Nanobody design against bacterial FabG

A loop tryptophan beside a proline is the most distinctive residue of this site on FabG, the 3-oxoacyl-[acyl-carrier-protein] reductase of bacterial fatty acid synthesis. All structures and binding effects here come from calculation rather than experiment.

Target sequence: MANLKGKVAVVTGSSRGIGAAIAQRLAADGAAVVVNYVASADKAQAVVERIRQAGGKAVAIQADMGDWSQAQMLVQKAVPEYGRLDILVNNAVQEVGREPIEDLTEEFTHKQFAVNVIGPIAAMQAAAPLLPEGGRIINISSCVTVHPVPWSTVYSATKAGIEAATRSLAAELGPRNITVNTIGVGFTKTDLIGTNTKEQDDALIARTPLGRIGEPEDIADAVSLLASSDSRWITGQLVLASGGIVP

Starting nanobody, numbered sequentially along the chain: QVQLVESGGGLVQPGGSLRLSCVASGFNSRILGFISIGWFRQAPGKEREGLSLIDPEDDGGTSYSDSVKGRFTISRDNAKNTVYLQMNSLKPEDTAVYYCVAIVIFPTGAESYWGQGTQVTVSS

The predicted pose of the binder on its target:
């Protein structure tokens, strides 16, 4: 278990799913956690209450990560709330179903880039002056940037974009012993994937050496590893947390 | 738009062989490399049984149910948009309607496309 006592984390998009699991894990490691939501105040508060009942510290803050100023405000709020910022996790994502090329719209494309790329960059810009030596930025991407699937053109572009931004910022922040990494997430049980038919699950499992579909907690544990002092030599990397899924 | 058509079924004697084909239309050869293909069968009055699955890109990525392992072999020819099921040492209990299924996986979900089925009858 990582030791994050006295640390402060901001986790974007953390009212449900993977983000909620990340927030709960970092709090269990001892961090004070800023939980972020856009519309689901009740879900975000439930995450905060669960953390507090377990003896941790958390607060919920509304911010739309598709808005530059709100993304920066969210990160900056760590200081008045908890006195510092040590860990930024960019997890918020604009939810997407299948996106065949013939169905794409300009509006959908702009929204995806605003939430998945521009917002995280704004958050990282706000975080950089606040993070101390030993600080952490962890961006959540997808294994589809390495193992492509159809009907994911815009989504894949946005995740590849944040992976490239990760490498550049890691080089820039390295002299301050701040690491910047990306976790490429495999297929994980969320509200969307949890309704698969048996043959769909069988296909996913057959491609996964660890023989199961991932859980949100699997990703949260990978985030905990990259937040810990033991990851101090890992920066600028894409780390696949995918159960070993192959193309 | 995506359609699968099975062929190669028919009547065969016990111990015989058949090769089923599943031809995909509405795909191109590049997208077929990213699609999992499986074979299922259903005998009268029985539940549908999964038989075999082949991975999108890995030549060796295949799996088989215990009931057919060692007798059936799944393979694909992406240039022809075709998946095959080679069935050897056929038994009367292999009599069923055989279906292929294409499973398309995308970042937030999956979709299944089923063929119409082809009858295989094993009898003397």
């Amino acid at each position: 278990m990582a030791n994050l006592k006295g640390k402060v984390a901001v986790v974007t998009g953390s009212s449900r799913g993977i983000g909620a699991a990340i927030a709960q894990r970092l709090a269990a490691d001892g961090a004070a956690v800023v939980v972020n939501y856009v519309a689901s105040a009740d879900k975000a508060q439930a995450v905060v209450e669960r953390i507090r009942q377990a003896g941790g510290k958390a607060v919920a803050i509304q911010a739309d990560m598709g808005d530059w100023s709100q993304a920066q405000m969210l990160v900056q709020k760590a200081v008045p709330e908890y006195g510092r910022l040590d860990i930024l996790v960019n997890n918020a994502v604009q939810e997407v179903g299948r996106e065949p090329i013939e169905d794409l719209t300009e509006e959908f494309t702009h929204k995806q880039f605003a939430v998945n790329v521009i917002g995280p960059i704004a958050a990282m810009q706000a975080a950089a002056p606040l993070l101390p030596e030993g600080g952490r930025i962890i961006n959540i991407s997808s294994c589809v940037t390495v193992h492509p699937v159809p009907w994911s053109t815009v989504y894949s572009a946005t995740k590849a974009g944040i992976e490239a931004a990760t490498r550049s910022l890691a080089a820039e922040l390295g002299p301050r012993n701040i690491t910047v990494n990306t976790i490429g997430v495999g297929f994980t049980k969320t509200d969307l994937i949890g309704t698969n038919t048996k043959e769909q699950d069988d296909a996913l499992i057959a491609r996964t050496p660890l023989g199961r579909i991932g859980e949100p907690e699997d990703i949260a544990d990978a985030v905990s590893l990259l937040a810990s002092s033991d990851s101090r030599w890992i920066t600028g990397q894409l780390v696949l947390a995918s159960g070993g899924i192959v193309p | 738009q995506v359609q699968l058509v099975e062929s190669g079924g028919g009547l065969v004697q016990p111990g015989g062989s058949l090769r089923l084909s599943c031809v995909a239309s509405g795909f191109n050869s590049r997208i077929l490399g990213f699609i999992s293909i499986g074979w299922f069968r259903q005998a009268p009055g029985k539940e549908r049984e999964g038989l075999s699955l082949i991975d999108p890109e890995d030549d060796g990525g295949t799996s088989y149910s215990d009931s057919v392992k060692g007798r059936f072999t799944i393979s694909r020819d992406n240039a022809k948009n075709t998946v095959y099921l080679q069935m050897n040492s056929l038994k009367p209990e292999d009599t069923a309607v055989y279906y292929c299924v294409a499973i398309v996986i995308f970042p937030t979900g999956a979709e299944s496309y089923w063929g119409q089925g082809t009858q295989v009858t094993v009898s003397s």

Initially, the binder's CDR3 reaches the target loops around V96 and W151 and the helix spanning E199 to R207. CDR1 rests on target P150, while CDR2 meets the helix and the terminal P247. Every replacement below is in the binder.

1. F34K in CDR1, E57I in CDR2 and P107E in CDR3 are together computed to be strongly unfavorable against the start. Originally F34 lies on target P148 and P150, E57 on P247, and P107 among V144, V149, S152 and Y155. No reliable pose emerges, but placing charges on largely nonpolar surfaces is a plausible cause.

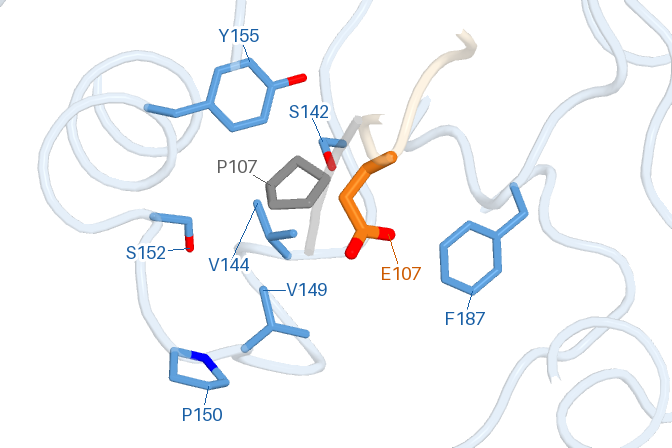
P107E near target V144, S152 and Y155, with the old side chain gray, the new one orange and target residues blue. The close-ups each come from a single predicted structure, whose polar contacts are dashed; only those that persist from model to model count as bonds in the text.

2. I31L, G61R and P107A are computed to be strongly favorable, and this variant becomes the current lead. L31 in CDR1 stays on target P150, and R61 in CDR2 grazes A206. A107 keeps target V144 and Y155 and adds a backbone hydrogen bond to S152. Alanine has the amide hydrogen that proline lacks, which may help, although no replacement is tested alone.

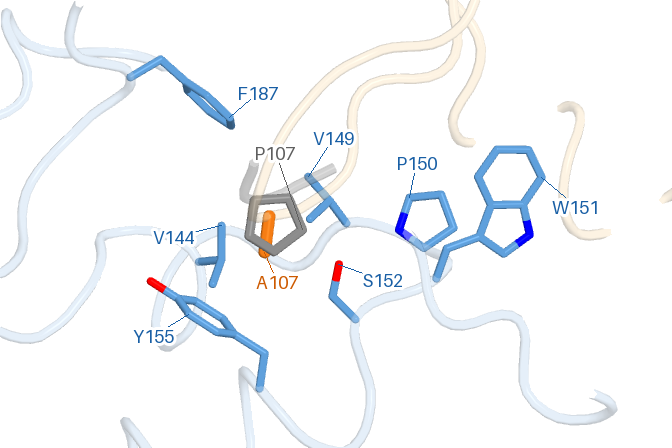
P107A among target V144, V149, S152 and Y155.

3. The combination D55Y, F106R and Y113V is computed to be highly unfavorable. Y55 in CDR2 settles on target A203 and A206, while V113 loses a faint contact with W151. R106 hydrogen-bonds to the target's G97 backbone but lies against R98, so repulsion may spoil a position that suited phenylalanine.

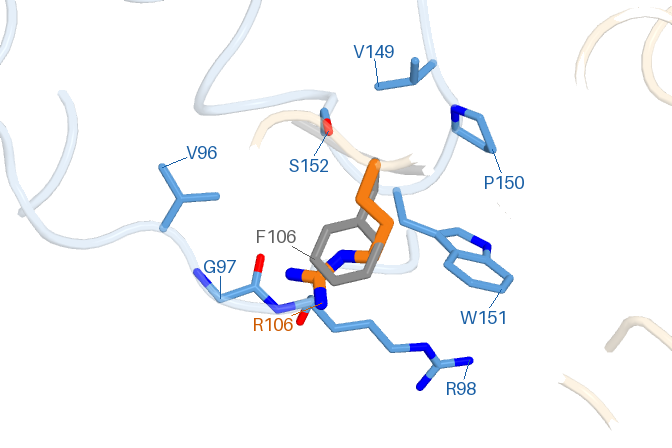
F106R beside target G97, R98 and W151.

4. With R30Y, F34N and A110P, the result is computed to be strongly unfavorable. Position 30 makes no lasting contact either way. N34 trades light contact with target P148 and P150 for a backbone hydrogen bond to R207, and P110 extends from Q200 to N196 and L204. Elsewhere, CDR3 loses packing on target W151, A203 and V144, perhaps outweighing those gains.

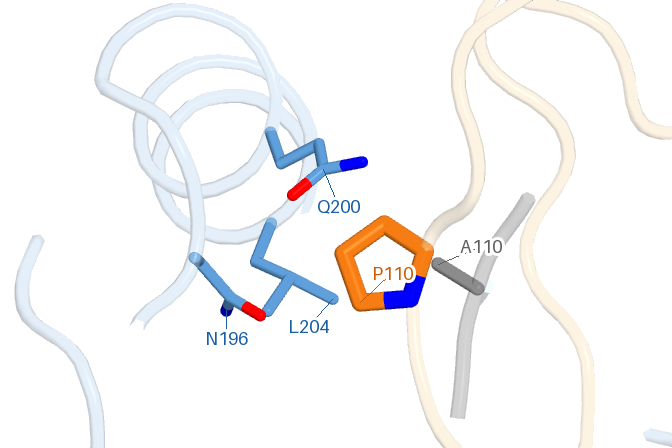
A110P with target N196, Q200 and L204.

5. S36R, D55F and E111T are computed to be unfavorable by a wide margin, with no dependable pose. In the current lead, S36 and D55 brush target R207, and E111 forms a salt bridge with target R98. Removing both acids and adding an arginine near R207 probably suits these positive charges poorly.

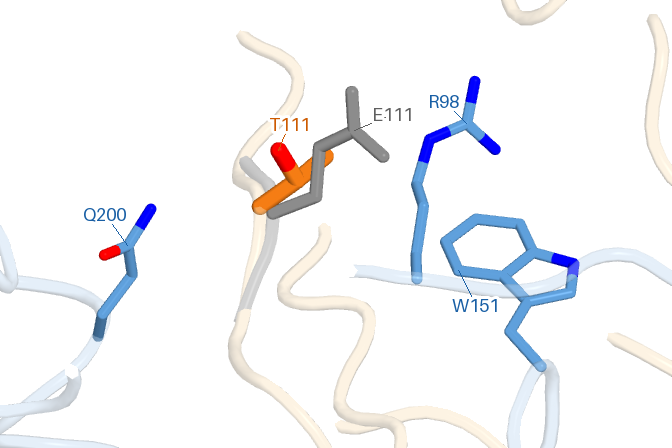
E111T laid onto the earlier design's pose, near target R98, W151 and Q200.

6. A variant carrying A107W, T108M and E111W in CDR3 is computed to be highly unfavorable. It cannot be placed with confidence. Tryptophan may be too large for the space A107 occupies by target V144 and Y155. Also removed are the threonine that hydrogen-bonds to the target's V96 and G97 backbone and the acid that pairs with R98.

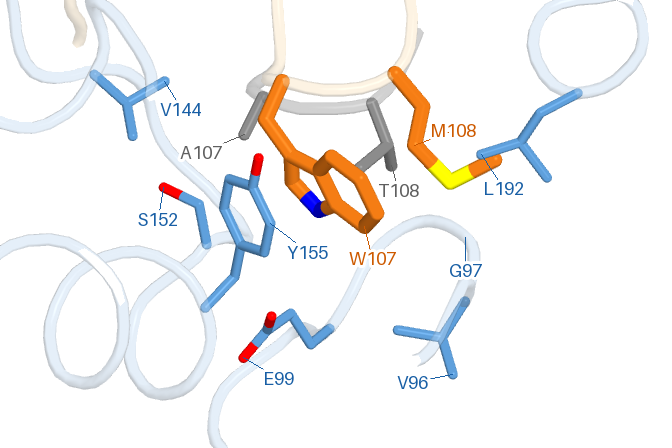
A107W and T108M near target V96, G97, V144 and Y155.

7. F34N, T108R and A110P are computed to be unfavorable. N34 has no stable contact, whereas P110 again lies across target N196, Q200 and L204. R108 stays on target V96 but gives up threonine's hydrogen bonds and its Y155 contact, suggesting that a long, charged side chain fits poorly here.

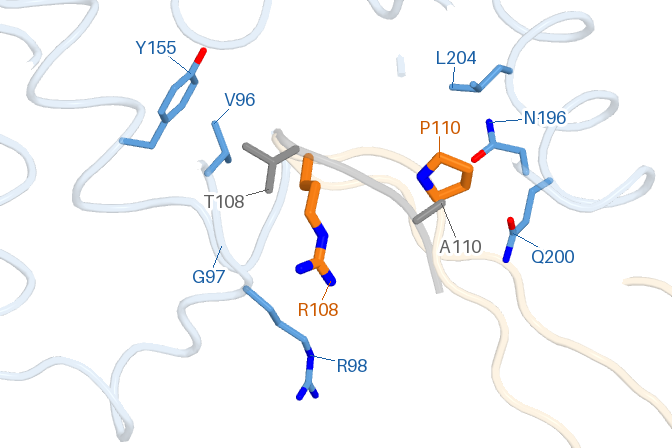
T108R and A110P with target V96, R98, Q200 and L204.

8. Together, L53G, F106D and A110T are computed to be strongly unfavorable, and the binding pose is uncertain. Glycine removes the side chain lying on target D202 and A203, and threonine adds a branch beside Q200. Aspartate might attract target R98, but is unlikely to replace the broad packing of F106 on R98 and W151.

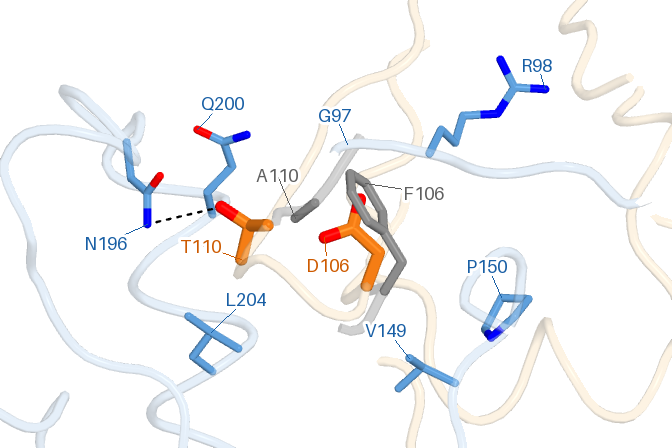
F106D and A110T near target G97, R98 and Q200.

9. The set S36D, L53F and E111R is computed to be unfavorable. D36 gains a salt bridge with target R207, and F53 adds E199 to leucine's helix contacts. However, R111 turns a salt bridge with target R98 into a meeting of like charges, which may cost more than the others return.

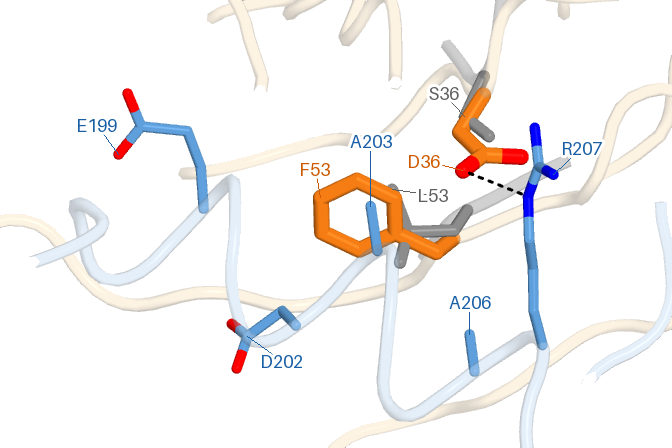
L53F and S36D along target E199, D202, A203 and R207.

10. R30Y, T108S and A110P are computed to be favorable and join the earlier replacements in the current lead. Y30 now reaches target P150, and P110 spreads over N196, Q200 and L204. S108 retains target V96 but loses threonine's hydrogen bonds. Binder D55 and E57 also gain salt bridges with target R207. Variant 4 shares Y30 and P110, so the contrast points to keeping F34, introducing S108, or both.

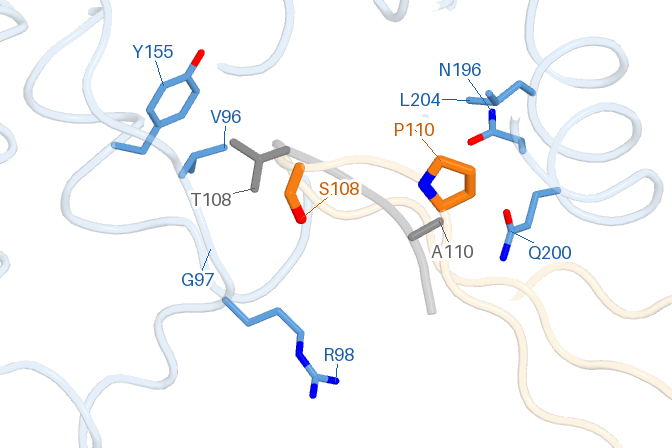
T108S and A110P beside target V96, N196, Q200 and L204.

11. Against this new lead, G33P, F34N and F106L are computed to be strongly unfavorable. P33 skims target P247, and N34 keeps P150 while adding V149 and a backbone hydrogen bond to R207. L106 holds target P150 and W151 but leaves R98. Losing two aromatic rings, along with the salt bridge from binder E57, may explain the decline.

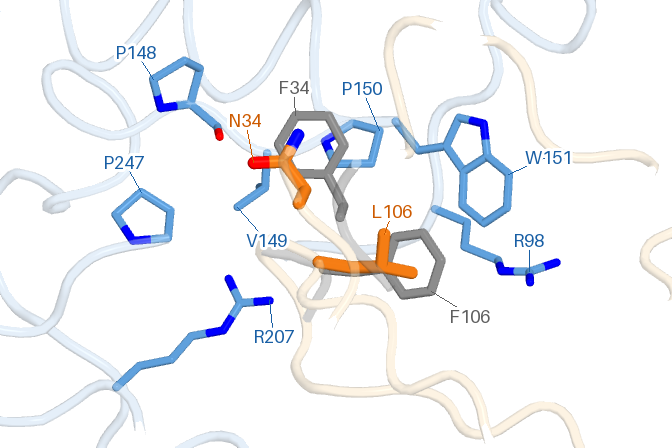
F106L and F34N near target R98, P150, W151 and R207.

12. N28P, F34N and P56I give a variant computed to be unfavorable. P28 loses a light touch on target W151, I56 loses proline's packing on R207, and N34 shifts from P150 to V149 and the P247 backbone. New hydrogen bonds from CDR1 apparently do not compensate. Every variant with F34N falls behind, though it is never isolated.

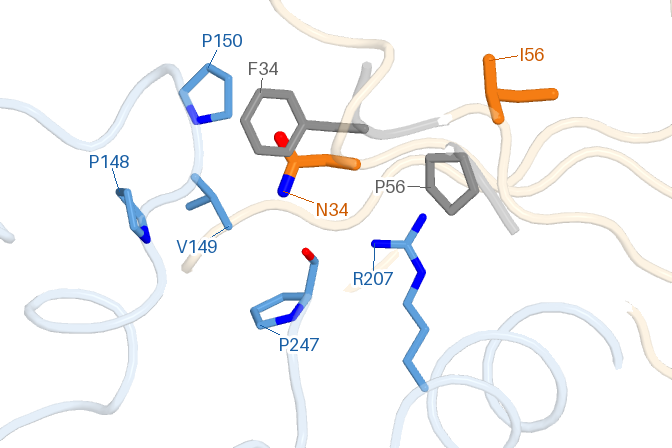
F34N and P56I with target V149, P150, R207 and P247.

13. The effect of G33S, R61Y and P110V is computed to be highly unfavorable. Position 33 remains out of contact. Y61 rests on target A206 without arginine's hydrogen bond, and V110 exchanges N196 packing for a backbone hydrogen bond to Q200. Binder Y30 and F106 both leave target P150, suggesting a wider disturbance.

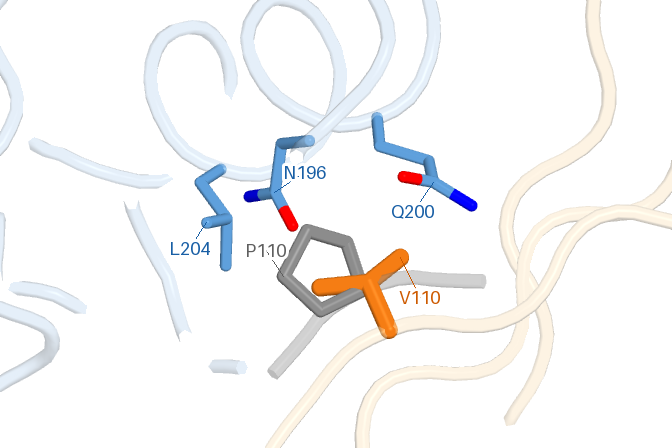
P110V beside target N196, Q200 and L204.

14. N28D, L31F and I103T are computed to be strongly unfavorable and yield no trustworthy pose. In the current lead, N28 grazes target W151, L31 lies on P150 and W151, and I103 lies on E199 and A203. Crowding at the tryptophan or reduced nonpolar contact with the helix could be responsible.

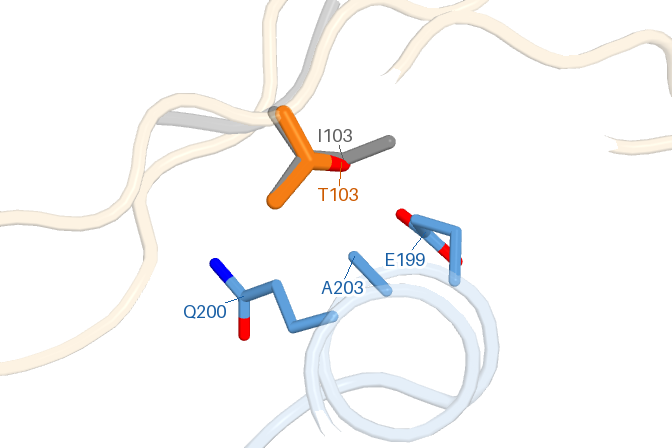
I103T near target E199, Q200 and A203.

The best design overall is variant 10, carrying R30Y, I31L, G61R, P107A, T108S and A110P. It is computed to be far more favorable than the start, with a confidently modelled interface.

Final sequence: QVQLVESGGGLVQPGGSLRLSCVASGFNSYLLGFISIGWFRQAPGKEREGLSLIDPEDDGRTSYSDSVKGRFTISRDNAKNTVYLQMNSLKPEDTAVYYCVAIVIFASGPESYWGQGTQVTVSS

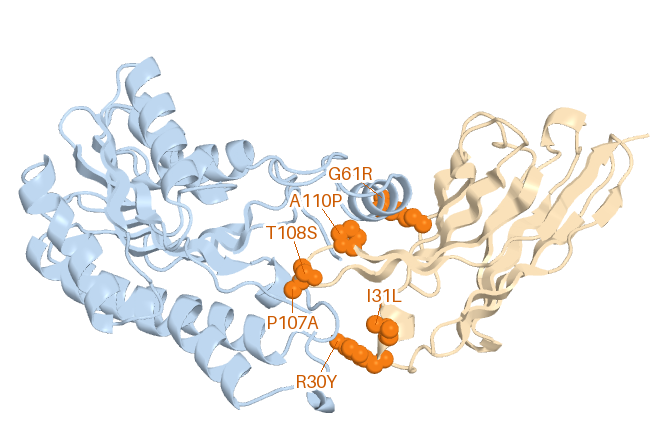
The final complex, with the target pale blue, the binder pale orange and side chains that differ from the start as orange spheres.

The predictions favor a binder that covers target P150 and W151 with aromatic and aliphatic side chains, here Y30, L31, F34 and F106. They favor small residues at binder 107 and 108, near target V96 and Y155, and nonpolar I103, I105 and P110 along the helix. Acids suit the target's arginines, with binder E111 facing R98, and D55 and E57 facing R207, while binder R61 donates a hydrogen bond to the target's A206 backbone.

Because the replacements come in groups, each preference is an inference. The predictions argue against bulk or charge at binder 107 and 108, losing the rings at 34 and 106, and placing positive charges beside target R98 or R207.